User: Which surface does this minibinder cover on the HTH iclR-type domain-containing protein from Paenirhodobacter enshiensis?

Target: MTDDPFKHPPYLVRECLRTSHKPLRAREIAEKTGLPLSRVTPILHNLKQTGSATAIKAKDTFWVHDTPARKL

Starting binder: EEEEEEDEDEDELEEALDEESNKKLKEQQAEELQTLKKWYKRWKSSGNKELKKKLLELIEAHVEVYGLPEAKKLYAAVKKE

Modelled complex:
Amino acid sequence: MTDDPFKHPPYLVRECLRTSHKPLRAREIAEKTGLPLSRVTPILHNLKQTGSATAIKAKDTFWVHDTPARKL
Amino acid sequence: EEEEEEDEDEDELEEALDEESNKKLKEQQAEELQTLKKWYKRWKSSGNKELKKKLLELIEAHVEVYGLPEAKKLYAAVKKE
């Protein structure tokens, strides 16, 4: 059950952002993935650090996935 | 520490300086890498092409989140086979 690769938290968060047609708040990502917010937030900041996500800071903070998937 | 409501204010300062939280995140990162290695061995044993595609997607996501050199090498190994 923890062996299901598509229930892997890094994958869930990245795919939620990647497939979204609009920027998402971290709370929205937690709701969509079923992960606690305390698990989602560090993943988002890690994605930002690696250049795979951007935080858009307006009245709220929204997250978007960055397209340069060739960072490998 | 803070902490009002962790979900409402995550956008400003979720950089938890709490050492226990950072240690837990590192353990989770290591466990997640071990999961990738487990699936790598499964793919090597079977040669299943569908498993290869799934594995590449998982490793890619892991690299995007953590940027670990070990995971990048694993990705390259799977891709070259």

Model: It covers the target's N-terminal region, including Pro5, Phe6, His8, Pro10, Tyr11 and Arg14, and the helix bearing Pro42, Ile43 and Leu47. All structures and binding effects here are inferred by computation, not measured.

User: What comes of changing the binder's aspartate 7 to serine, glutamate 10 to isoleucine and valine 63 to alanine?

Model: The mutant is about level by the score, so the start remains the current lead. Positions 7 and 10 make no lasting contact, and Ala63 only grazes target Leu72, against which the valine rests.

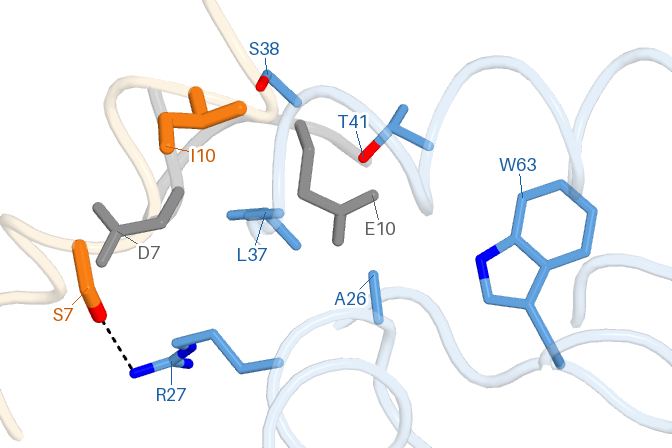
Aspartate 7 to serine and glutamate 10 to isoleucine, with target Arg27 and Leu37; old side chains are gray, new ones orange and target residues blue. In every panel, a dashed line is a polar contact in that particular model; the discussion ignores those that don't recur across predictions.

User: And threonine 35 to asparagine, glutamate 64 to glutamine and valine 65 to phenylalanine?

Model: These are predicted to destabilize the complex greatly, leaving no reliable pose. In the current lead, Glu64 forms a salt bridge with target Arg14, and Val65 nestles against target Pro10, Ile43 and Leu47. Lost charge and crowding are both plausible causes.

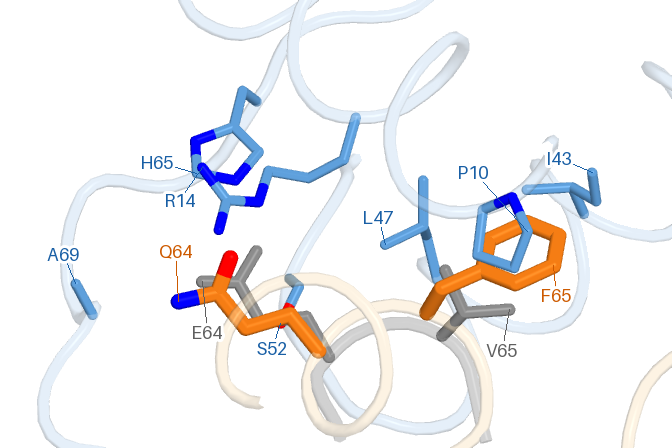
Valine 65 to phenylalanine and glutamate 64 to glutamine, overlaid on the earlier pose, with target Pro10, Arg14 and Ile43.

User: What about aspartate 11 to phenylalanine, lysine 54 to methionine and glutamate 64 to glutamine?

Model: That mutant is inferior by the score, and its placement is uncertain. Glu64 again loses its charge, though disturbed contacts with target Thr61 and Phe6 could also matter.

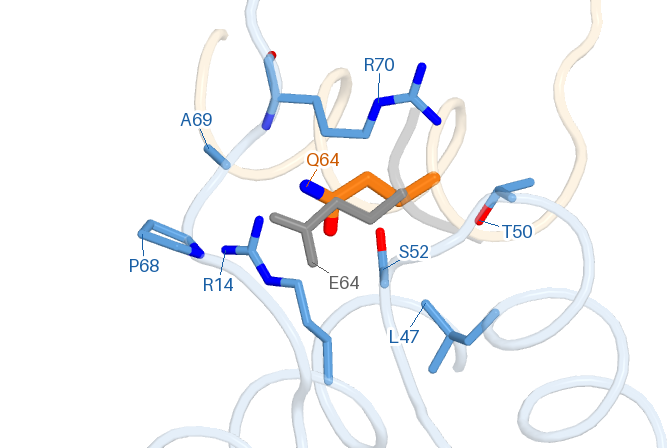
Glutamate 64 to glutamine, with target Arg14, Thr50 and Ser52.

User: Aspartate 7 to alanine alone?

Model: Predicted stability is essentially unchanged, and the substitution is dropped. The aspartate has no stable partner, and alanine merely brushes target Lys59.

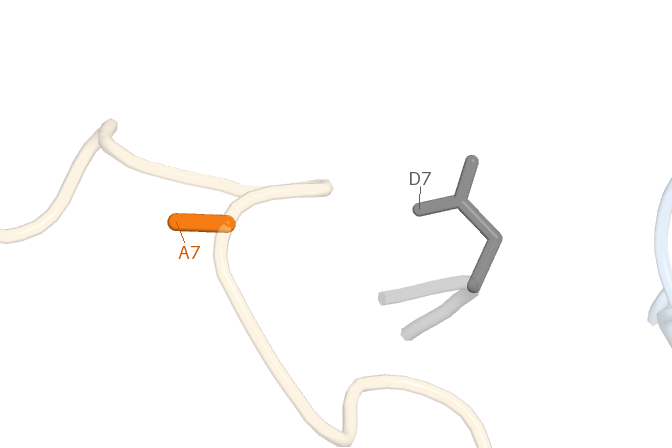
Aspartate 7 to alanine, with the old binder overlaid on the new pose.

User: How does glutamate 57 to arginine fare?

Model: It is superior by the score and becomes the current lead. On the binder's second helix, a backbone hydrogen bond to target Arg14 gives way to packing against target Phe6. Arginine's long side chain may suit that aromatic ring, although contacts elsewhere also rearrange.

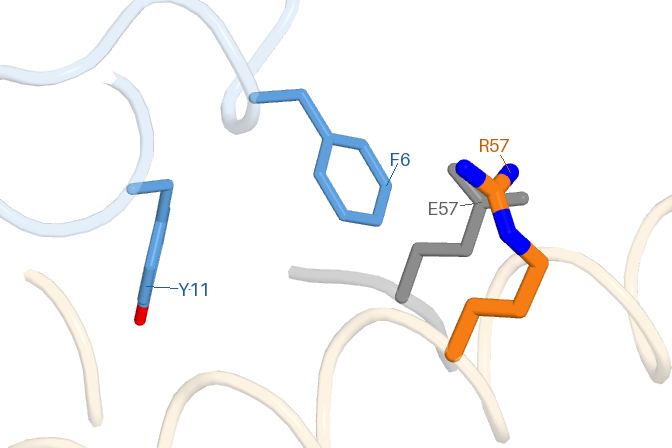
Glutamate 57 to arginine, with target Phe6 and Tyr11.

User: And glutamate 10 to asparagine?

Model: The two are roughly tied by the score, so the current lead stays. Asn10 skims target Lys57, while binder Leu17 loses target Pro42.

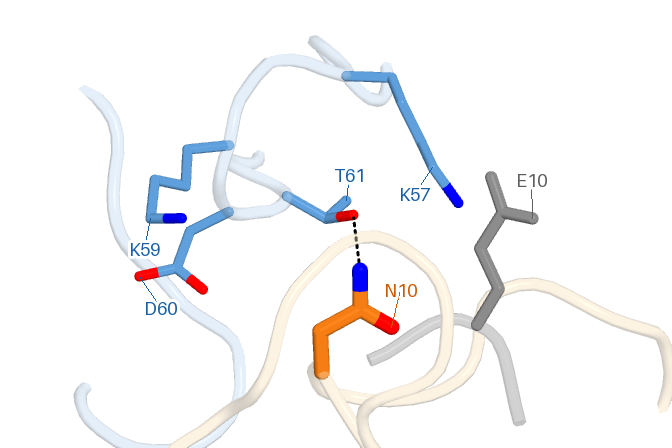
Glutamate 10 to asparagine, overlaid on the new pose, with target Lys57 and Lys59.

User: What of glutamate 1 to histidine, glutamine 28 to threonine and arginine 57 to leucine?

Model: Together they are predicted to stabilize the complex, and all carry forward. Positions 28 and 57 actually touch the target less, but the binder shifts, bringing its Glu32, Thr35 and Leu36 against target Pro10, His8 and Pro5, respectively. That reseating of the first helix may explain the gain; no single substitution can be credited.

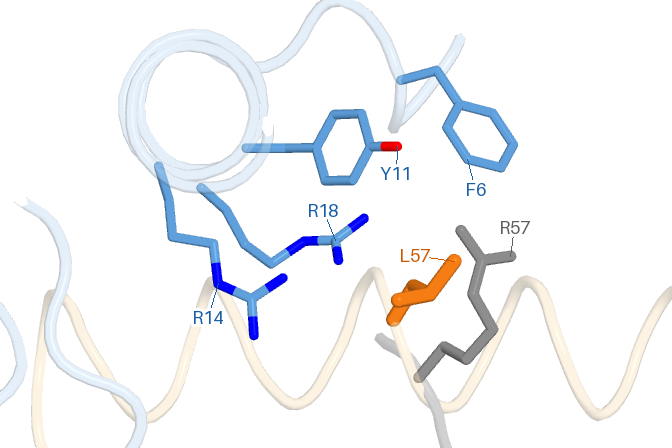
Arginine 57 to leucine, with target Phe6, Tyr11, Arg14 and Arg18.

User: Glutamate 6 to arginine, leucine 25 to valine and threonine 35 to arginine?

Model: By the score, this mutant is inferior. Arg35 gains a salt bridge to target Asp3 but gives up threonine's packing on target Asp3, Pro5 and His8. Shorter Val25 loses leucine's fit against target Pro42 and Ile43. The pose moves, and the new charge pair apparently cannot compensate.

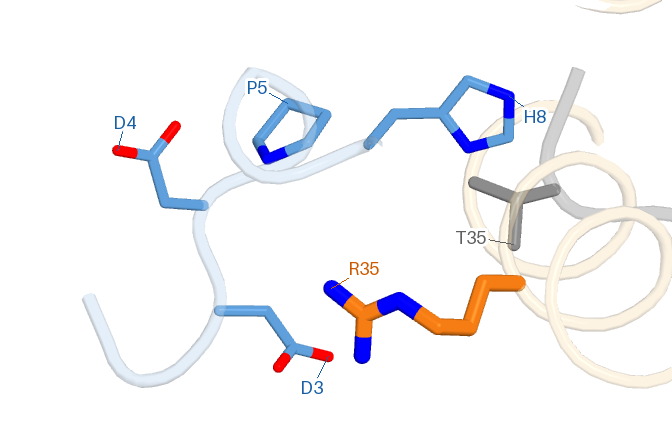
Threonine 35 to arginine, with target Asp3, Pro5 and His8.

User: How about leucine 57 to phenylalanine with glutamate 64 to serine?

Model: The pair is far inferior by the score, with no dependable pose. Serine is uncharged and probably too short to replace glutamate's links to target Arg14 and His65, though the bulkier Phe57 may contribute.

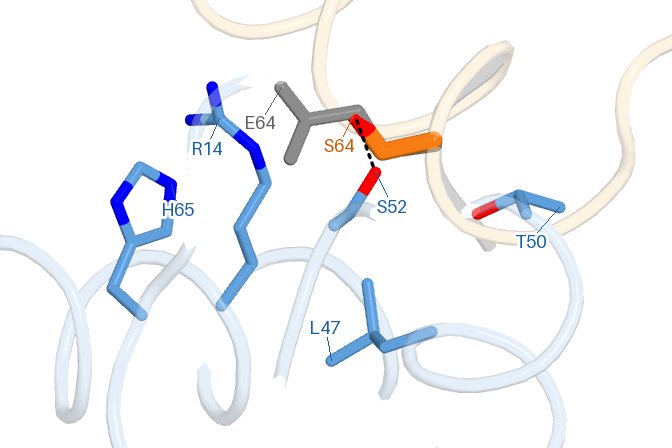
Glutamate 64 to serine, with target Arg14, Ser52 and His65.

User: And alanine 16 to leucine, glutamate 60 to tyrosine and valine 65 to threonine?

Model: Strong destabilization is predicted, and the binder cannot be placed with confidence. Tyrosine cannot keep Glu60's salt bridge to target Arg14, and threonine would bring a hydroxyl into valine's nonpolar site. Either could be costly.

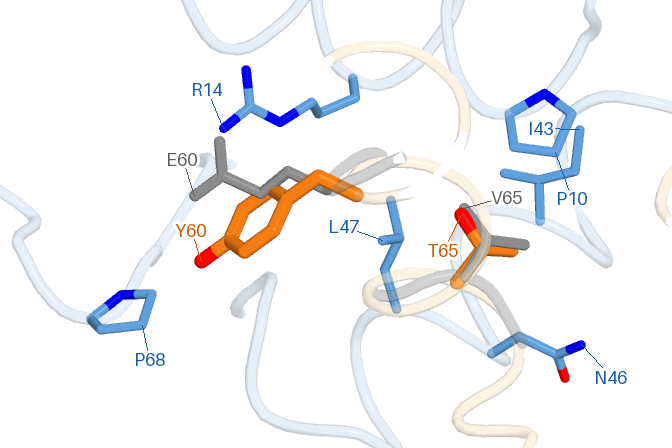
Valine 65 to threonine and glutamate 60 to tyrosine, with target Arg14, Ile43 and Leu47.

User: Glutamate 8 to aspartate, leucine 13 to valine and glutamate 32 to aspartate?

Model: This combination is inferior by the score. Asp32 keeps its packing on target His8 and Pro10 and adds a salt bridge to target Arg39. However, the binder shifts, and its Leu17 and Thr35 lose packing, perhaps outweighing the gains.

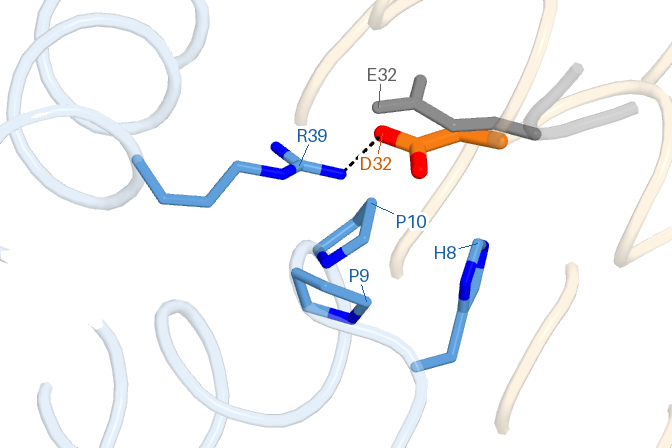
Glutamate 32 to aspartate, overlaid on the new pose, with target His8, Pro10 and Arg39.

User: What happens with glutamate 3 to histidine, glutamate 4 to leucine and threonine 35 to isoleucine?

Model: They are predicted to stabilize the complex, making this the current lead. Ile35 retains threonine's partners, while binder Thr28, Glu31 and Glu32 pick up target Met1. A larger nonpolar side chain plausibly suits target Pro5, but His3 and Leu4 on the binder may contribute despite lacking persistent contacts.

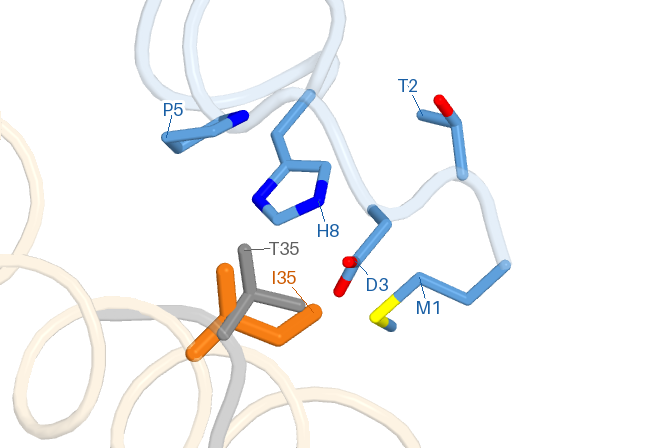
Threonine 35 to isoleucine, with target Met1, Asp3, Pro5 and His8.

User: And aspartate 7 to asparagine with glutamate 10 to lysine?

Model: The mutant is superior by the score, and both substitutions are kept. Neither position engages the target steadily, before or after, so the contacts do not explain this.

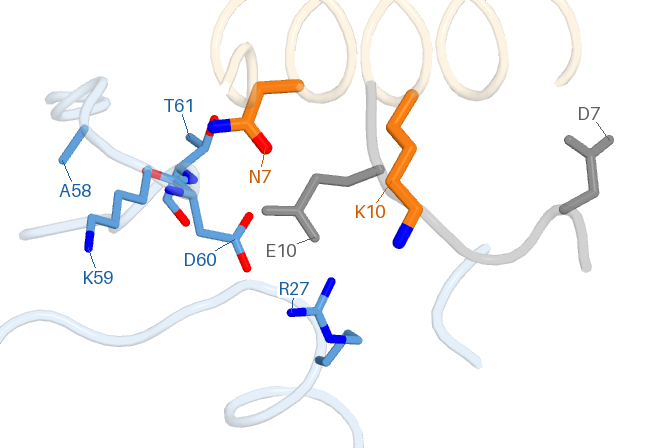
Aspartate 7 to asparagine and glutamate 10 to lysine, overlaid on the new pose, with target Arg27 and Asp60.

User: Glutamate 2 to leucine, glutamate 6 to alanine and glutamate 32 to aspartate?

Model: These are predicted to destabilize the complex markedly. Only position 32 touches the target: aspartate keeps target His8 but trades Met1 and Pro10 for Tyr11. The pose shifts, and binder Thr28 and Glu31 also lose target Met1, suggesting that glutamate's length helps seat this helix.

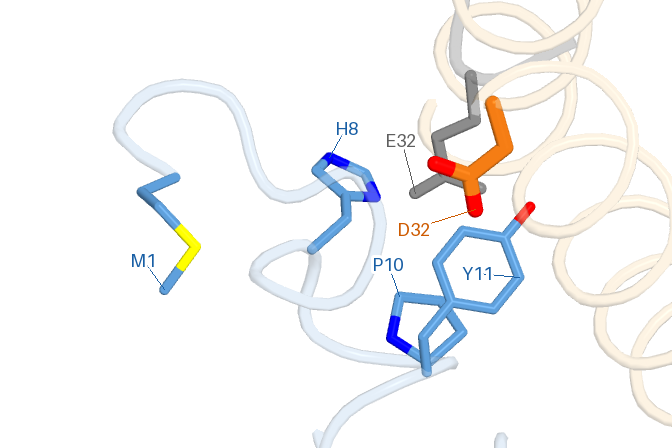
Glutamate 32 to aspartate, with target Met1, His8, Pro10 and Tyr11.

User: What about glutamate 15 to glycine, tyrosine 66 to asparagine and glycine 67 to valine?

Model: The result is far inferior by the score. Positions 15 and 66 lose target His45 and Pro10, respectively, while Val67 meets target Gln49 in an altered pose. Adding glycine to a helix and removing it from a loop may also unsettle the binder's fold.

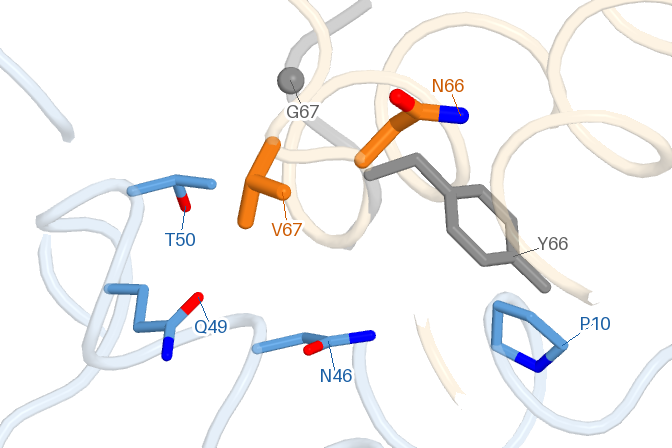
Glycine 67 to valine and tyrosine 66 to asparagine, with target Pro10, Gln49 and Thr50.

User: Serine 21 to alanine, glutamate 60 to arginine and alanine 61 to glutamine?

Model: A large destabilization is predicted, with no trustworthy pose. Arg60 would set a positive charge beside target Arg14, and glutamine may not fit where Ala61 tucks against target Tyr11 and Arg14.

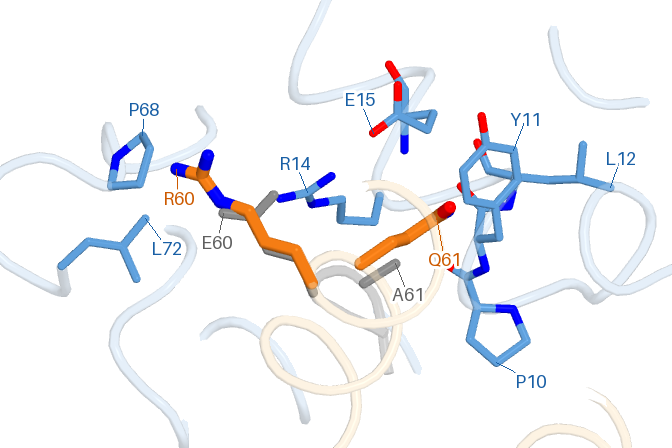
Alanine 61 to glutamine and glutamate 60 to arginine, overlaid on the earlier pose, with target Tyr11 and Arg14.

User: And glutamate 60 to aspartate alone?

Model: It is far inferior by the score. Aspartate keeps the salt bridge to target Arg14 and adds one to target Arg70, but no longer packs against Arg14. The binder moves, and its Leu36 leaves target Pro5. Reach seems to matter as well as charge.

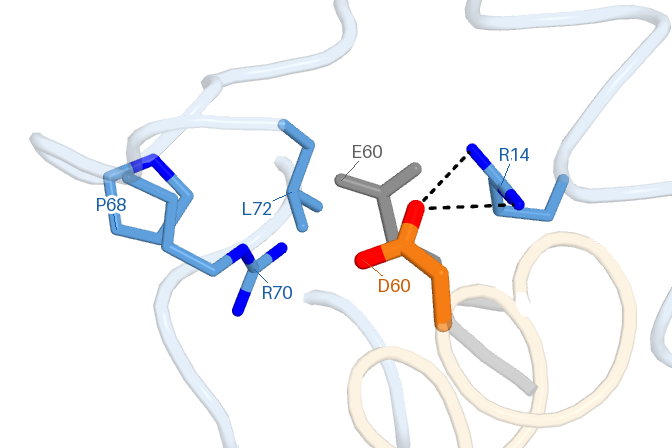
Glutamate 60 to aspartate, with target Arg14 and Arg70.

User: How does leucine 25 to methionine do?

Model: It is predicted to destabilize the complex. Methionine holds target Pro42 but loses target Ile43, so leucine's branched tip probably covers this patch better.

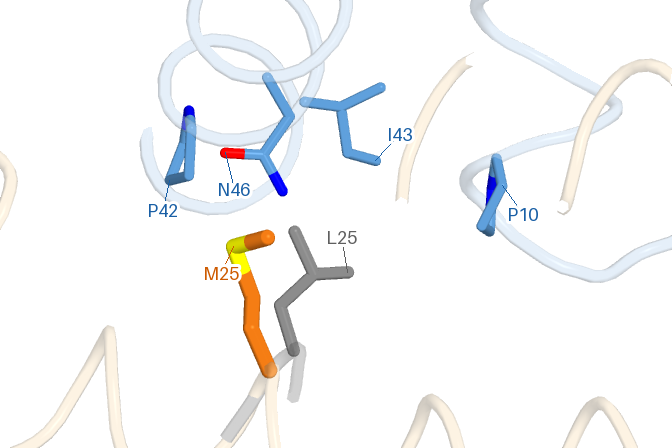
Leucine 25 to methionine, with target Pro42 and Ile43.

User: Asparagine 7 to alanine, glutamate 32 to arginine and isoleucine 35 to valine?

Model: By the score, that mutant is far inferior. Val35 loses all of isoleucine's packing, Arg32 retains only target His8, and the shifted binder's Leu25 leaves its patch. Reduced size at 35 and reversed charge at 32 may share the blame.

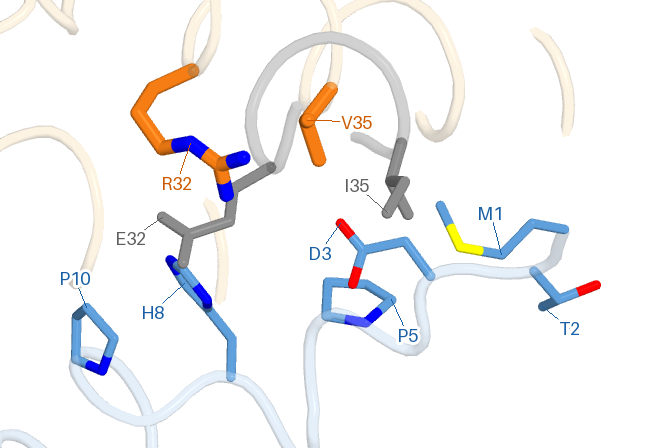
Isoleucine 35 to valine and glutamate 32 to arginine, with target Met1, Pro5, His8 and Pro10.

User: Which design is best overall?

Model: The current lead, far superior to the start by the score, carries His1, His3, Leu4, Asn7, Lys10, Thr28, Ile35 and Leu57, and its interface is confidently predicted.

Its sequence: HEHLEENEDKDELEEALDEESNKKLKETQAEELQILKKWYKRWKSSGNKELKKKLLLLIEAHVEVYGLPEAKKLYAAVKKE

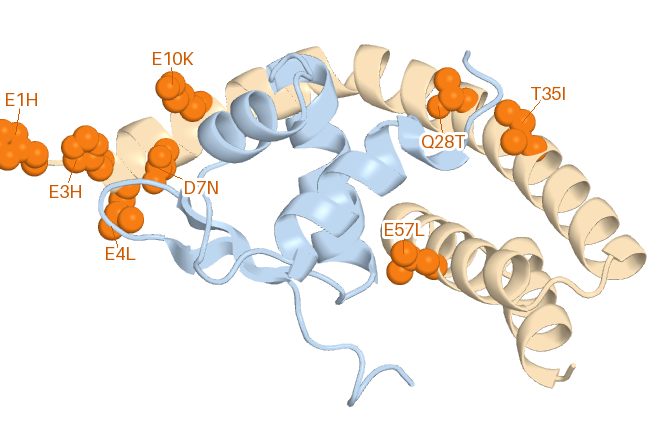
The final complex, with the target pale blue, the binder pale orange and side chains that differ from the start as orange spheres.

User: What does this target want from a binder?

Model: On the binder's first helix, the predictions favor Leu25 against target Pro42 and Ile43, and a full-length Glu32 with nonpolar Ile35, Leu36 and Trp39 along the target's N-terminal stretch. On the second, they favor glutamates at 60 and 64 around target Arg14, a small Ala61, and Val65 and Tyr66 over target Pro10.

They disfavor shortening those glutamates or changing their charge, crowding positions 61 and 65, and trading packing for extra salt bridges. The evidence is cleanest for Leu25 and Glu60, each changed alone; the other preferences rest on combined substitutions or on modelled contacts only.